# Fitting a minibinder to an EVE domain

A methionine, set among tyrosines on a bed of strands, lay at the centre of the binding site on this EVE domain-containing protein from Gammaproteobacteria. A helical minibinder of 67 residues covered those strands and reached the helices on either side.

Target: MKEQFVDQREDNAASFMDRKTFMLNTNYNNDEETHFDMLKNQEAAAFCKGWKEYISQLSKGDTVYLYQSGVGIIASGVVDGELVKSEHYGVADDKYAKSLKDFKTGFKAISARRFKELTGGGNAANLLI

Starting binder: MKYLKEAKKIVKKNIKEFESPEEALSFFMEFLEKKLGPKGYEEFQKDPFLFEKVFVEFLKYIKELMQ

Predicted starting complex, target first:
């Protein structure tokens, strides 16, 4: 009890210790340019109504994992920037972004062979269903 | 969600085969996509509350296993 009260009385420290973790799809299959721009700019970004607003939920200190369908986790970082709204394909404020610090890449993908080995290659009793 | 429990079981059984929590998380993402199918996975991703909860719970579990 007292340890949590101390954390709650330490405004920024308590907020930092309660940081959230987010997963963000880079959307490679639908828009390769935005995928590569996110990696180049080291940012968490999202586009269009209904998606872009998720970036506003990120707070400084939150961890963001970037992932690519069919590949897995391709980057990670810690939110360190303010919200930046910009034009996307001619629509004002259709891209929201926040910069990431401690940006890491080079994660190991899960190969089809490895996935099969983990989920039941040679063992019919361990089905995925 | 039952797929979360299944993925945790597979990873725990094979924990020595994973070099990092992120590798295990990549496995979980592929596992979910295959279980849900493309349309089901897309719909799952549209629920940000469920999406965050599921992946955060899995990541916490893996980090505890790899301590």
């Amino acid at each position: 009890m007292k340890e949590q009260f101390v954390d709650q009385r330490e405004d920024n420290a308590a907020s930092f210790m309660d940081r959230k973790t987010f997963m963000l799809n880079t959307n490679y299959n639908n828009d390769e340019e935005t995928h590569f721009d996110m990696l180049k700019n080291q940012e968490a970004a999202a586009f269009c109504k209904g998606w872009k607003e998720y970036i506003s939920q990120l707070s400084k200190g939150d961890t963001v994992y970037l992932y690519q369908s069919g590949v897995g986790i391709i980057a990670s970082g810690v939110v360190d920037g303010e919200l930046v709204k910009s034009e996307h394909y001619g629509v004002a404020d259709d891209k929201y972004a926040k910069s990431l610090k401690d940006f890491k890449t080079g994660f190991k993908a899960i190969s089809a062979r490895r996935f099969k080995e983990l989920t039941g290659g040679g063992n019919a009793a361990n089905l995925l269903i | 969600m039952k797929y979360l429990k299944e993925a945790k079981k597979i990873v725990k059984k094979n924990i020595k085969e994973f070099e990092s929590p992120e590798e295990a998380l990549s496995f979980f993402m592929e596992f979910l996509e295959k279980k849900l199918g493309p349309k089901g996975y897309e719909e799952f991703q549209k629920d940000p509350f469920l999406f965050e909860k599921v992946f955060v719970e899995f990541l916490k579990y893996i980090k505890e296993l790899m301590q």

All structures and outcomes here were predicted computationally, and none was checked by experiment. Each mutant was compared with its parent, the best design up to that point, and its substitutions were carried forward only if it became the new parent. Substituted residues always belong to the binder.

1. Phe55→Ala shortened a helix 4 side chain that rested on target Met23. The mutant was predicted to associate about as readily as the parent. Alanine still reached Met23, suggesting that the ring was dispensable.

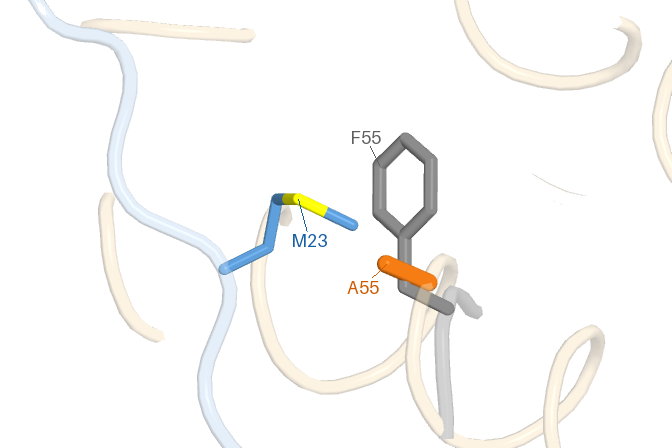
Phe55→Ala beside target Met23, with the old side chain gray, the new one orange and target residues blue. These views use one predicted model apiece and draw its polar contacts as dashes; a bond that most other predictions lack is treated as absent in the text.

2. Glu22→Met replaced a helix 2 glutamate that hydrogen-bonded to target Tyr65 and lay against Phe107. Here the substitution lowered predicted binding. No reliable pose emerged, but methionine's inability to replace that hydrogen bond was a plausible cause.

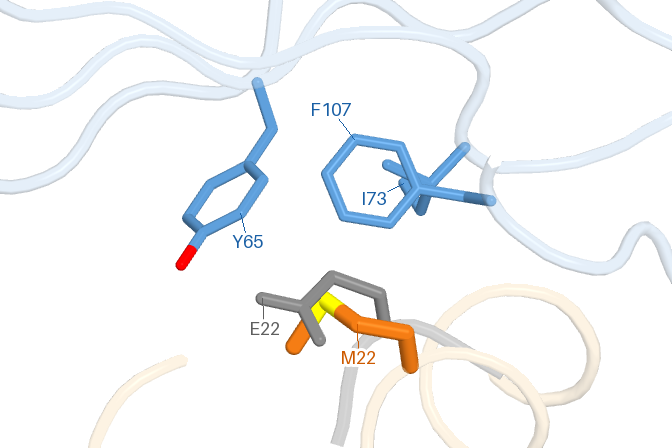
Glu22→Met near target Tyr65, Ile73 and Phe107.

3. Glu17→Arg reversed a charge in helix 1, where the backbone hydrogen-bonded to target Arg114. Carrying it, the binder was essentially unchanged in predicted binding. The backbone bond survived, and a new salt bridge to target Glu117 may have offset repulsion from Arg114.

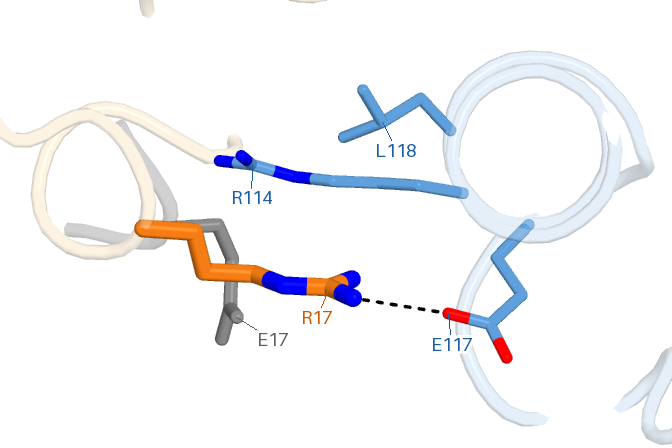
Glu17→Arg near target Arg114, Glu117 and Leu118.

4. Phe51→Ile exchanged a helix 4 ring touching target Met23 for a smaller, branched side chain. The prediction classed it as affinity-preserving. Isoleucine made no consistent target contact, so the ring had probably contributed little.

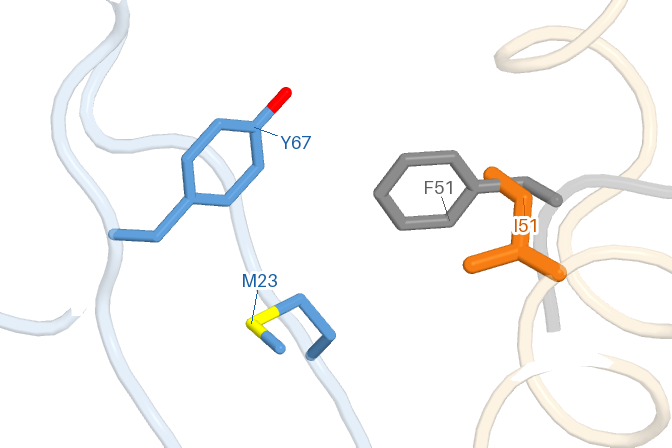
Phe51→Ile near target Met23 and Tyr67.

5. Glu19→Asp/Glu23→Asn altered a loop residue and a helix 2 residue, both salt-bridged to target Lys108, the latter also to Arg114. The mutant was expected to associate about as readily as the parent. The bridges disappeared, but both residues still touched Lys108, and Asn23 hydrogen-bonded to its backbone, perhaps compensating.

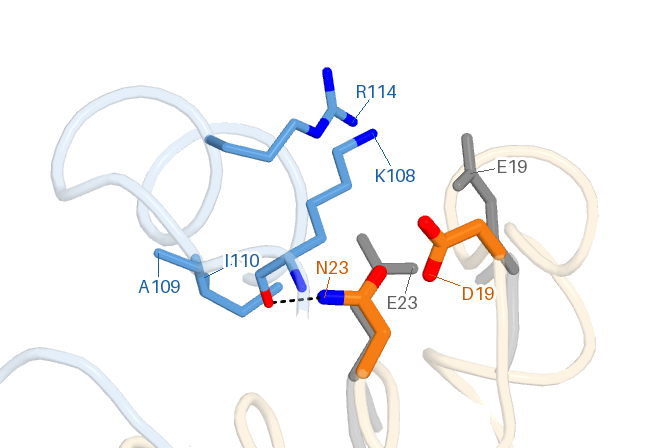
Glu19→Asp/Glu23→Asn near target Lys108, Ile110 and Arg114.

6. Ile10→Leu/Met29→Phe changed a helix 1 contact with target Leu118 and a helix 2 contact with target Met23 and Tyr67. Here the pair reduced computed binding, and the pose was uncertain. A rigid ring may have fitted poorly where methionine could flex, but either substitution could have been responsible.

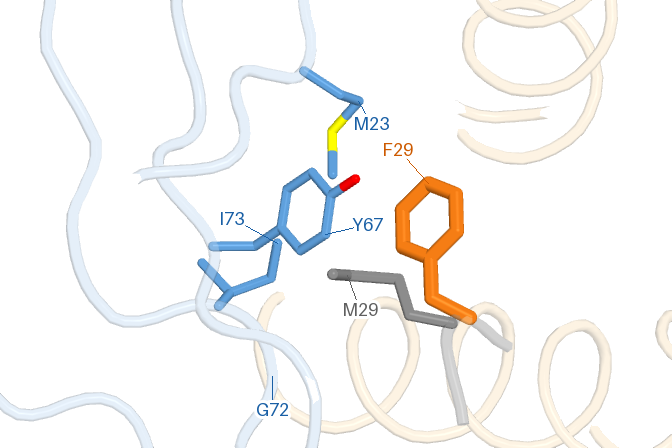
Met29→Phe, laid onto the parent's pose, near target Met23 and Tyr67.

7. Glu17→Gln removed the charge from the residue whose backbone bonded to target Arg114. With it, the binder roughly matched the parent in modelled binding. Glutamine only grazed Arg114, suggesting that little depended on this contact.

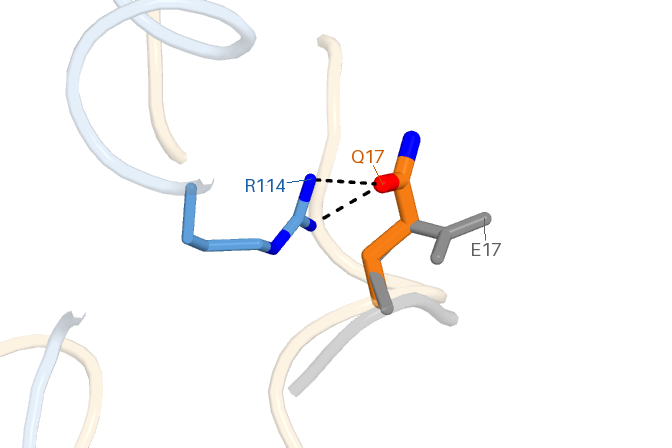
Glu17→Gln beside target Arg114.

8. Glu52→Asn put a shorter, neutral side chain in helix 4, where glutamate leaned on target Phe22. The mutant was predicted to be affinity-enhancing and became the parent. The pose shifted, and asparagine hydrogen-bonded to target Tyr54 and the backbone of Thr21 and Met23. Unlike a carboxylate, an amide both donates and accepts hydrogen bonds, which probably suited this exposed strand.

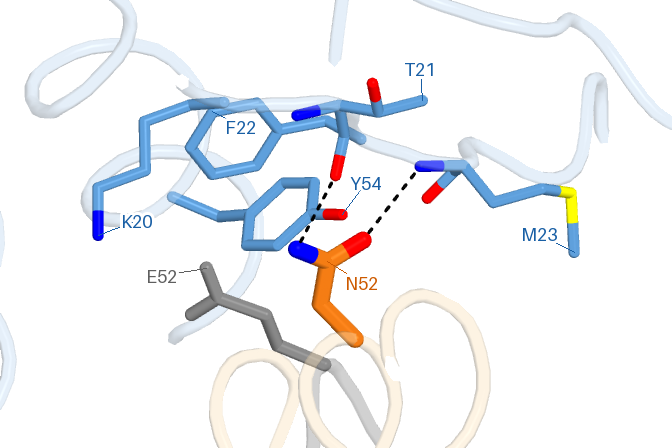
Glu52→Asn near target Thr21, Phe22, Met23 and Tyr54.

9. Glu17→Arg was repeated on the new parent, where the backbone still bonded to target Arg114. The mutant was modelled as associating about as readily as that parent. Arginine again kept the bond and paired with target Glu117 while sitting near Arg114, so attraction and repulsion may have cancelled.

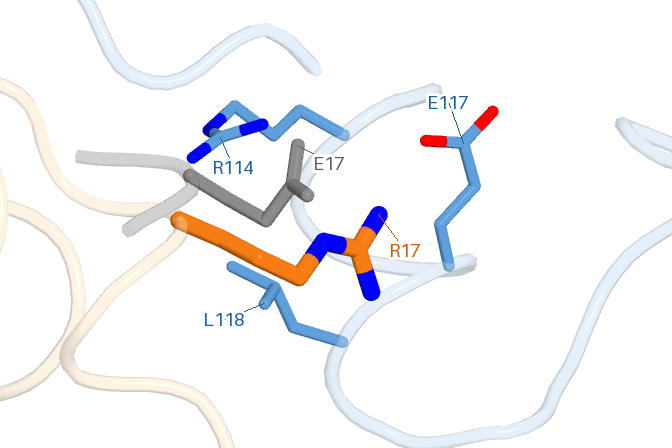
Glu17→Arg among target Arg114, Glu117 and Leu118.

10. Asn52→Gln lengthened the amide that bonded to target Thr21, Met23 and Tyr54. Here predicted binding held steady. Glutamine lost the Met23 bond but kept those to Thr21 and Tyr54, suggesting that the amide mattered more than its exact reach.

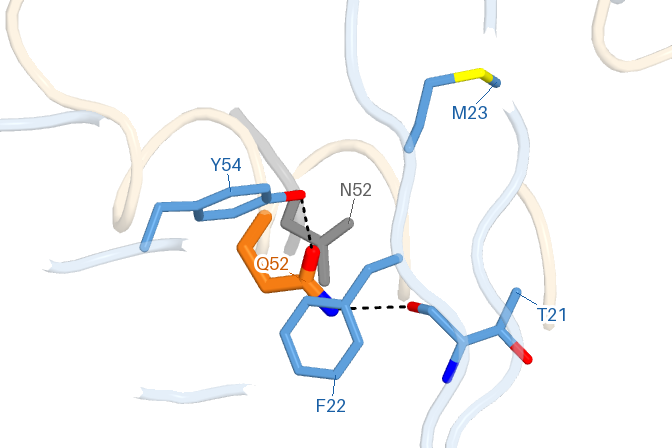
Asn52→Gln near target Thr21, Met23 and Tyr54.

11. Glu22→Arg/Phe55→Leu reversed the charge beside target Tyr65 and Phe107 and removed a ring that now touched target Thr21, Phe22, Met23 and Tyr65. Carrying both, the binder was severely impaired in predicted binding and could not be placed reliably. Mutants 1 and 2 cast suspicion on the loss of Glu22, although neither of these substitutions was tested alone.

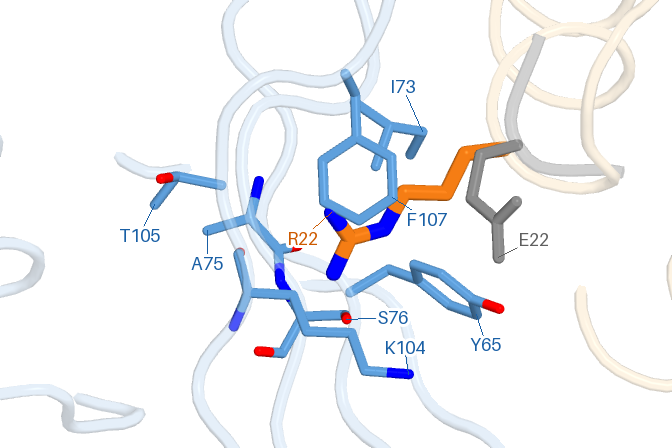
Glu22→Arg, laid onto the parent's pose, near target Tyr65, Lys104 and Phe107.

12. Phe27→Tyr/Asn52→Tyr added a hydroxyl to a helix 2 ring nestled among target Ile110, Phe115, Leu118 and Thr119, and replaced the strand-binding amide. The prediction marked the pair as affinity-lowering. Tyr27 gained a bond to the backbone of target Ser111, while Tyr52 kept only its contact with target Phe22. Losing the amide's hydrogen bonds was a likely cost, though Tyr27 may have contributed.

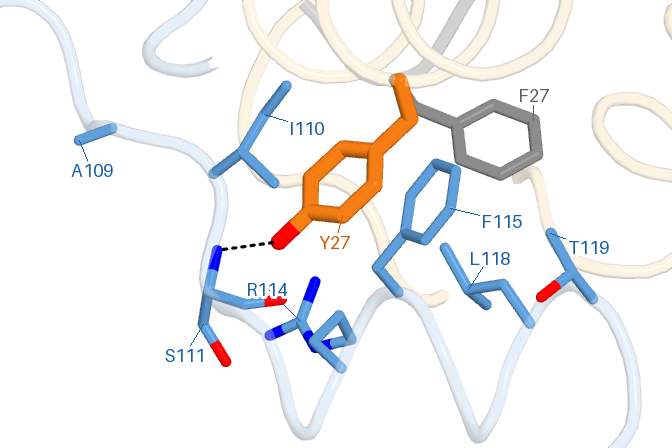
Phe27→Tyr near target Ile110, Ser111, Phe115 and Leu118.

13. Tyr41→Phe removed the hydroxyl from a helix 3 ring that only brushed target Asn25, Tyr67 and Ser69. The mutant was predicted to associate more readily than the parent and replaced it. Phe41 settled against Tyr67, and binder Gln45 gained a hydrogen bond to Asn25. Without a polar tip to accommodate, the ring probably fitted more closely.

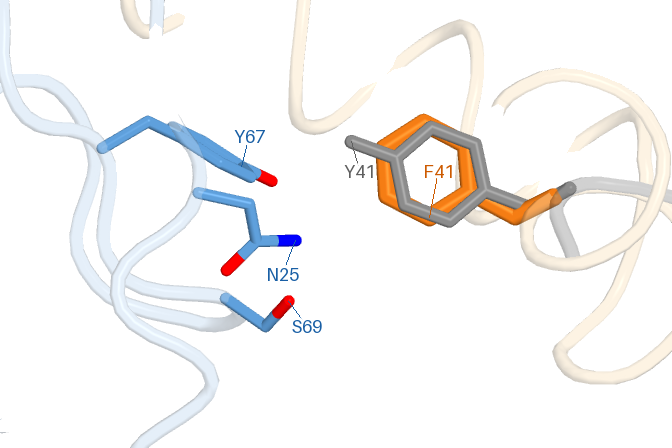
Tyr41→Phe near target Asn25, Tyr67 and Ser69.

14. Asn52→Trp placed a bulky aromatic where the amide bonded to target Thr21, Met23 and Tyr54. Here modelled binding fell. Tryptophan touched only target Phe22, and binder Pro48 and Phe49 lost contact with target Trp51 and Tyr54, respectively. The ring apparently sacrificed the hydrogen bonds and disturbed nearby packing.

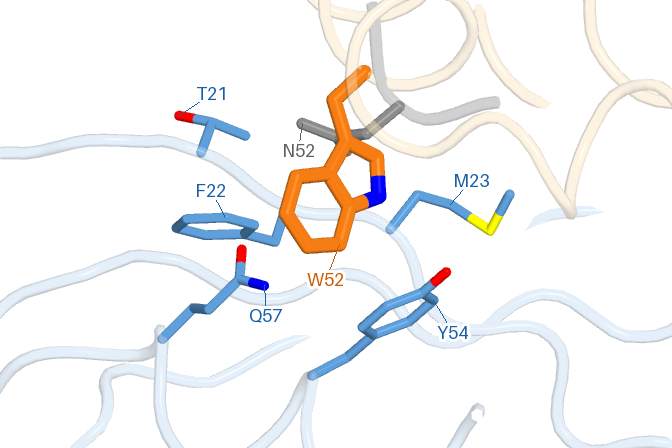
Asn52→Trp near target Thr21, Phe22, Met23 and Tyr54.

15. Phe31→Tyr/Lys34→Ile changed two helix 2 residues lying on target Phe115, the first also on Thr119. Carrying both, the binder was about level with the parent in computed binding. The same contacts persisted, suggesting that this patch tolerated varied side chains.

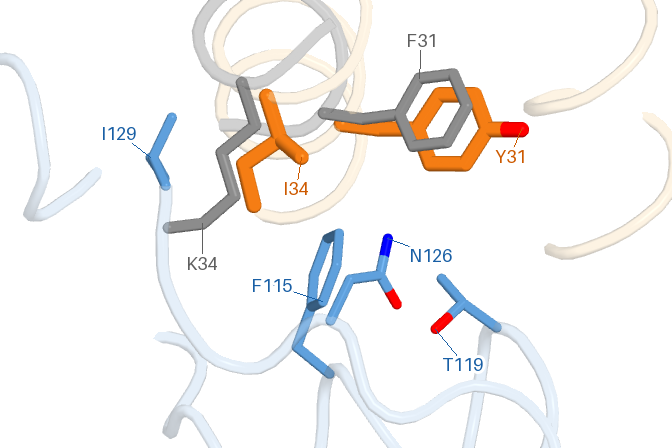
Phe31→Tyr/Lys34→Ile near target Phe115 and Thr119.

16. Glu17→Asn neutralized a residue that, in this parent, formed a salt bridge with target Arg114. The mutant was predicted to be affinity-preserving. A backbone hydrogen bond to Arg114 replaced the bridge, again implying that the charge was unnecessary.

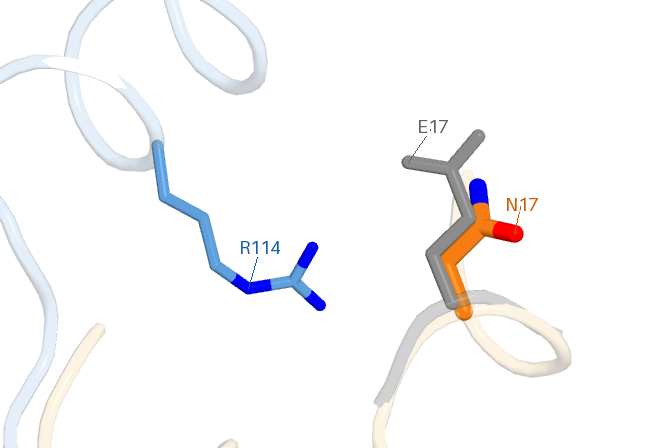
Glu17→Asn beside target Arg114.

17. Glu30→Leu/Phe55→Ala replaced a helix 2 glutamate that bonded to target Tyr67 and Gly70 and touched Phe115, and removed the ring over target Thr21, Phe22, Met23 and Tyr65. The mutant was expected to associate more readily and became the parent. Leu30 lay against target Gly70, Val71 and Phe115, its backbone bonding to Tyr67, while Ala55 touched only Met23. Leucine may have suited this largely nonpolar spot better than a charge did. Phe55→Ala alone had been neutral, but in an earlier pose, so the credit could not be assigned.

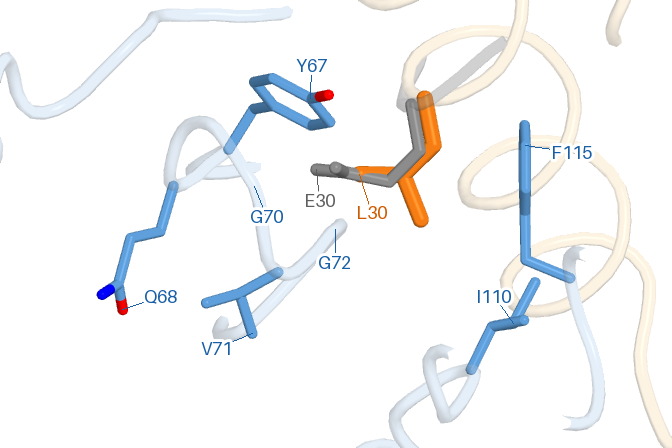
Glu30→Leu near target Tyr67, Gly70, Val71 and Phe115.

18. Glu17→Val/Glu33→Leu altered the backbone partner of target Arg114 and a helix 2 glutamate that hydrogen-bonded to target Tyr67 and the Gly70 backbone. With this pair, the binder was impaired in predicted binding. Valine rested on Arg114, while leucine barely reached target Ser69 and Gly70. Given the earlier tolerance at position 17, losing Glu33's bonds was the likelier cause, though it was not isolated.

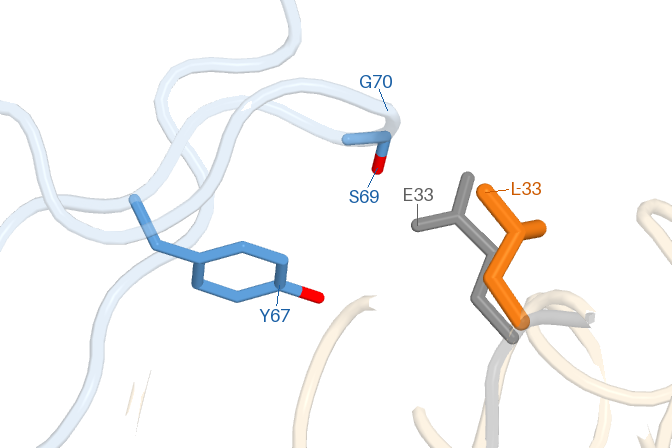
Glu33→Leu near target Tyr67, Ser69 and Gly70.

19. Lys34→Thr shortened a helix 2 side chain resting on target Phe115. The prediction classed it as affinity-preserving. Threonine kept that contact and added target Ala124, Leu127 and Ile129. The contacts did not explain why this extra packing brought no gain.

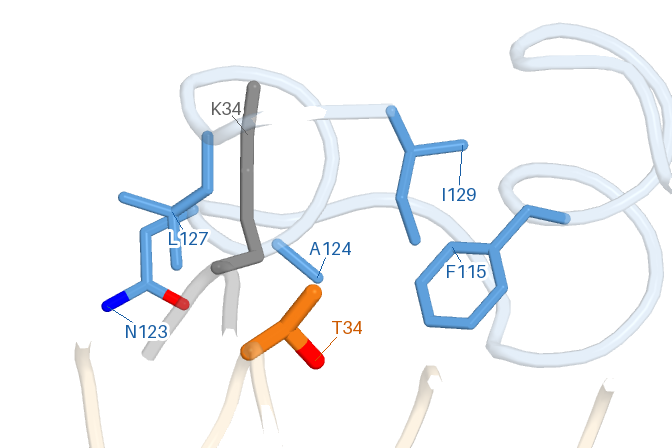
Lys34→Thr near target Phe115, Ala124, Leu127 and Ile129.

The best design overall was mutant 17, which carried Glu30→Leu/Tyr41→Phe/Glu52→Asn/Phe55→Ala. Its predicted binding ranked far above that of the start, and its interface was modelled with confidence.

Final binder: MKYLKEAKKIVKKNIKEFESPEEALSFFMLFLEKKLGPKGFEEFQKDPFLFNKVAVEFLKYIKELMQ

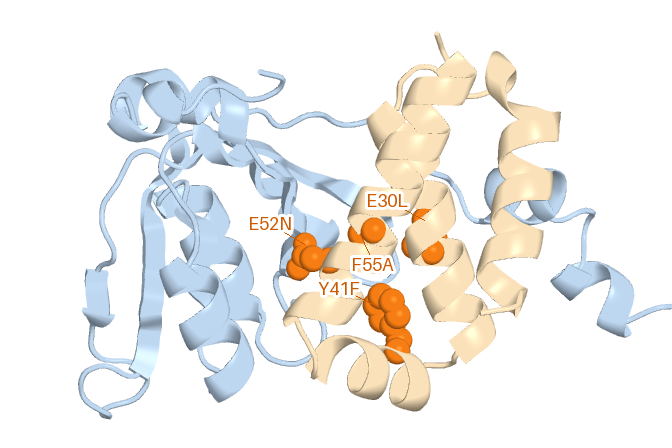
The final complex, with the target pale blue, the binder pale orange and side chains that differ from the start as orange spheres.

Against this target, the predictions favored an amide at binder position 52, either asparagine or glutamine, to hydrogen-bond with the target's strand backbone and Tyr54. They preferred phenylalanine to tyrosine at position 41, against target Tyr67, and favored leucine at 30, beside target Val71 and Phe115, when paired with alanine at 55. The best design also kept Glu22 and Glu33 as partners for target Tyr65 and Tyr67, Met29 over target Met23, and Phe27 in the nonpolar patch around target Phe115. Of those four binder residues, only Glu22 was substituted alone.

The predictions disfavored glutamate or a bulky aromatic at 52 and the loss of glutamate at 22. Evidence from double mutants also counselled caution with phenylalanine at 29 and leucine at 33. Positions 17, 19, 23, 31, 34 and 51 each accepted substitutions with little change in predicted binding, even where salt bridges were lost. The site appeared to reward well-placed hydrogen bonds and close nonpolar packing more than charge pairing at its rim.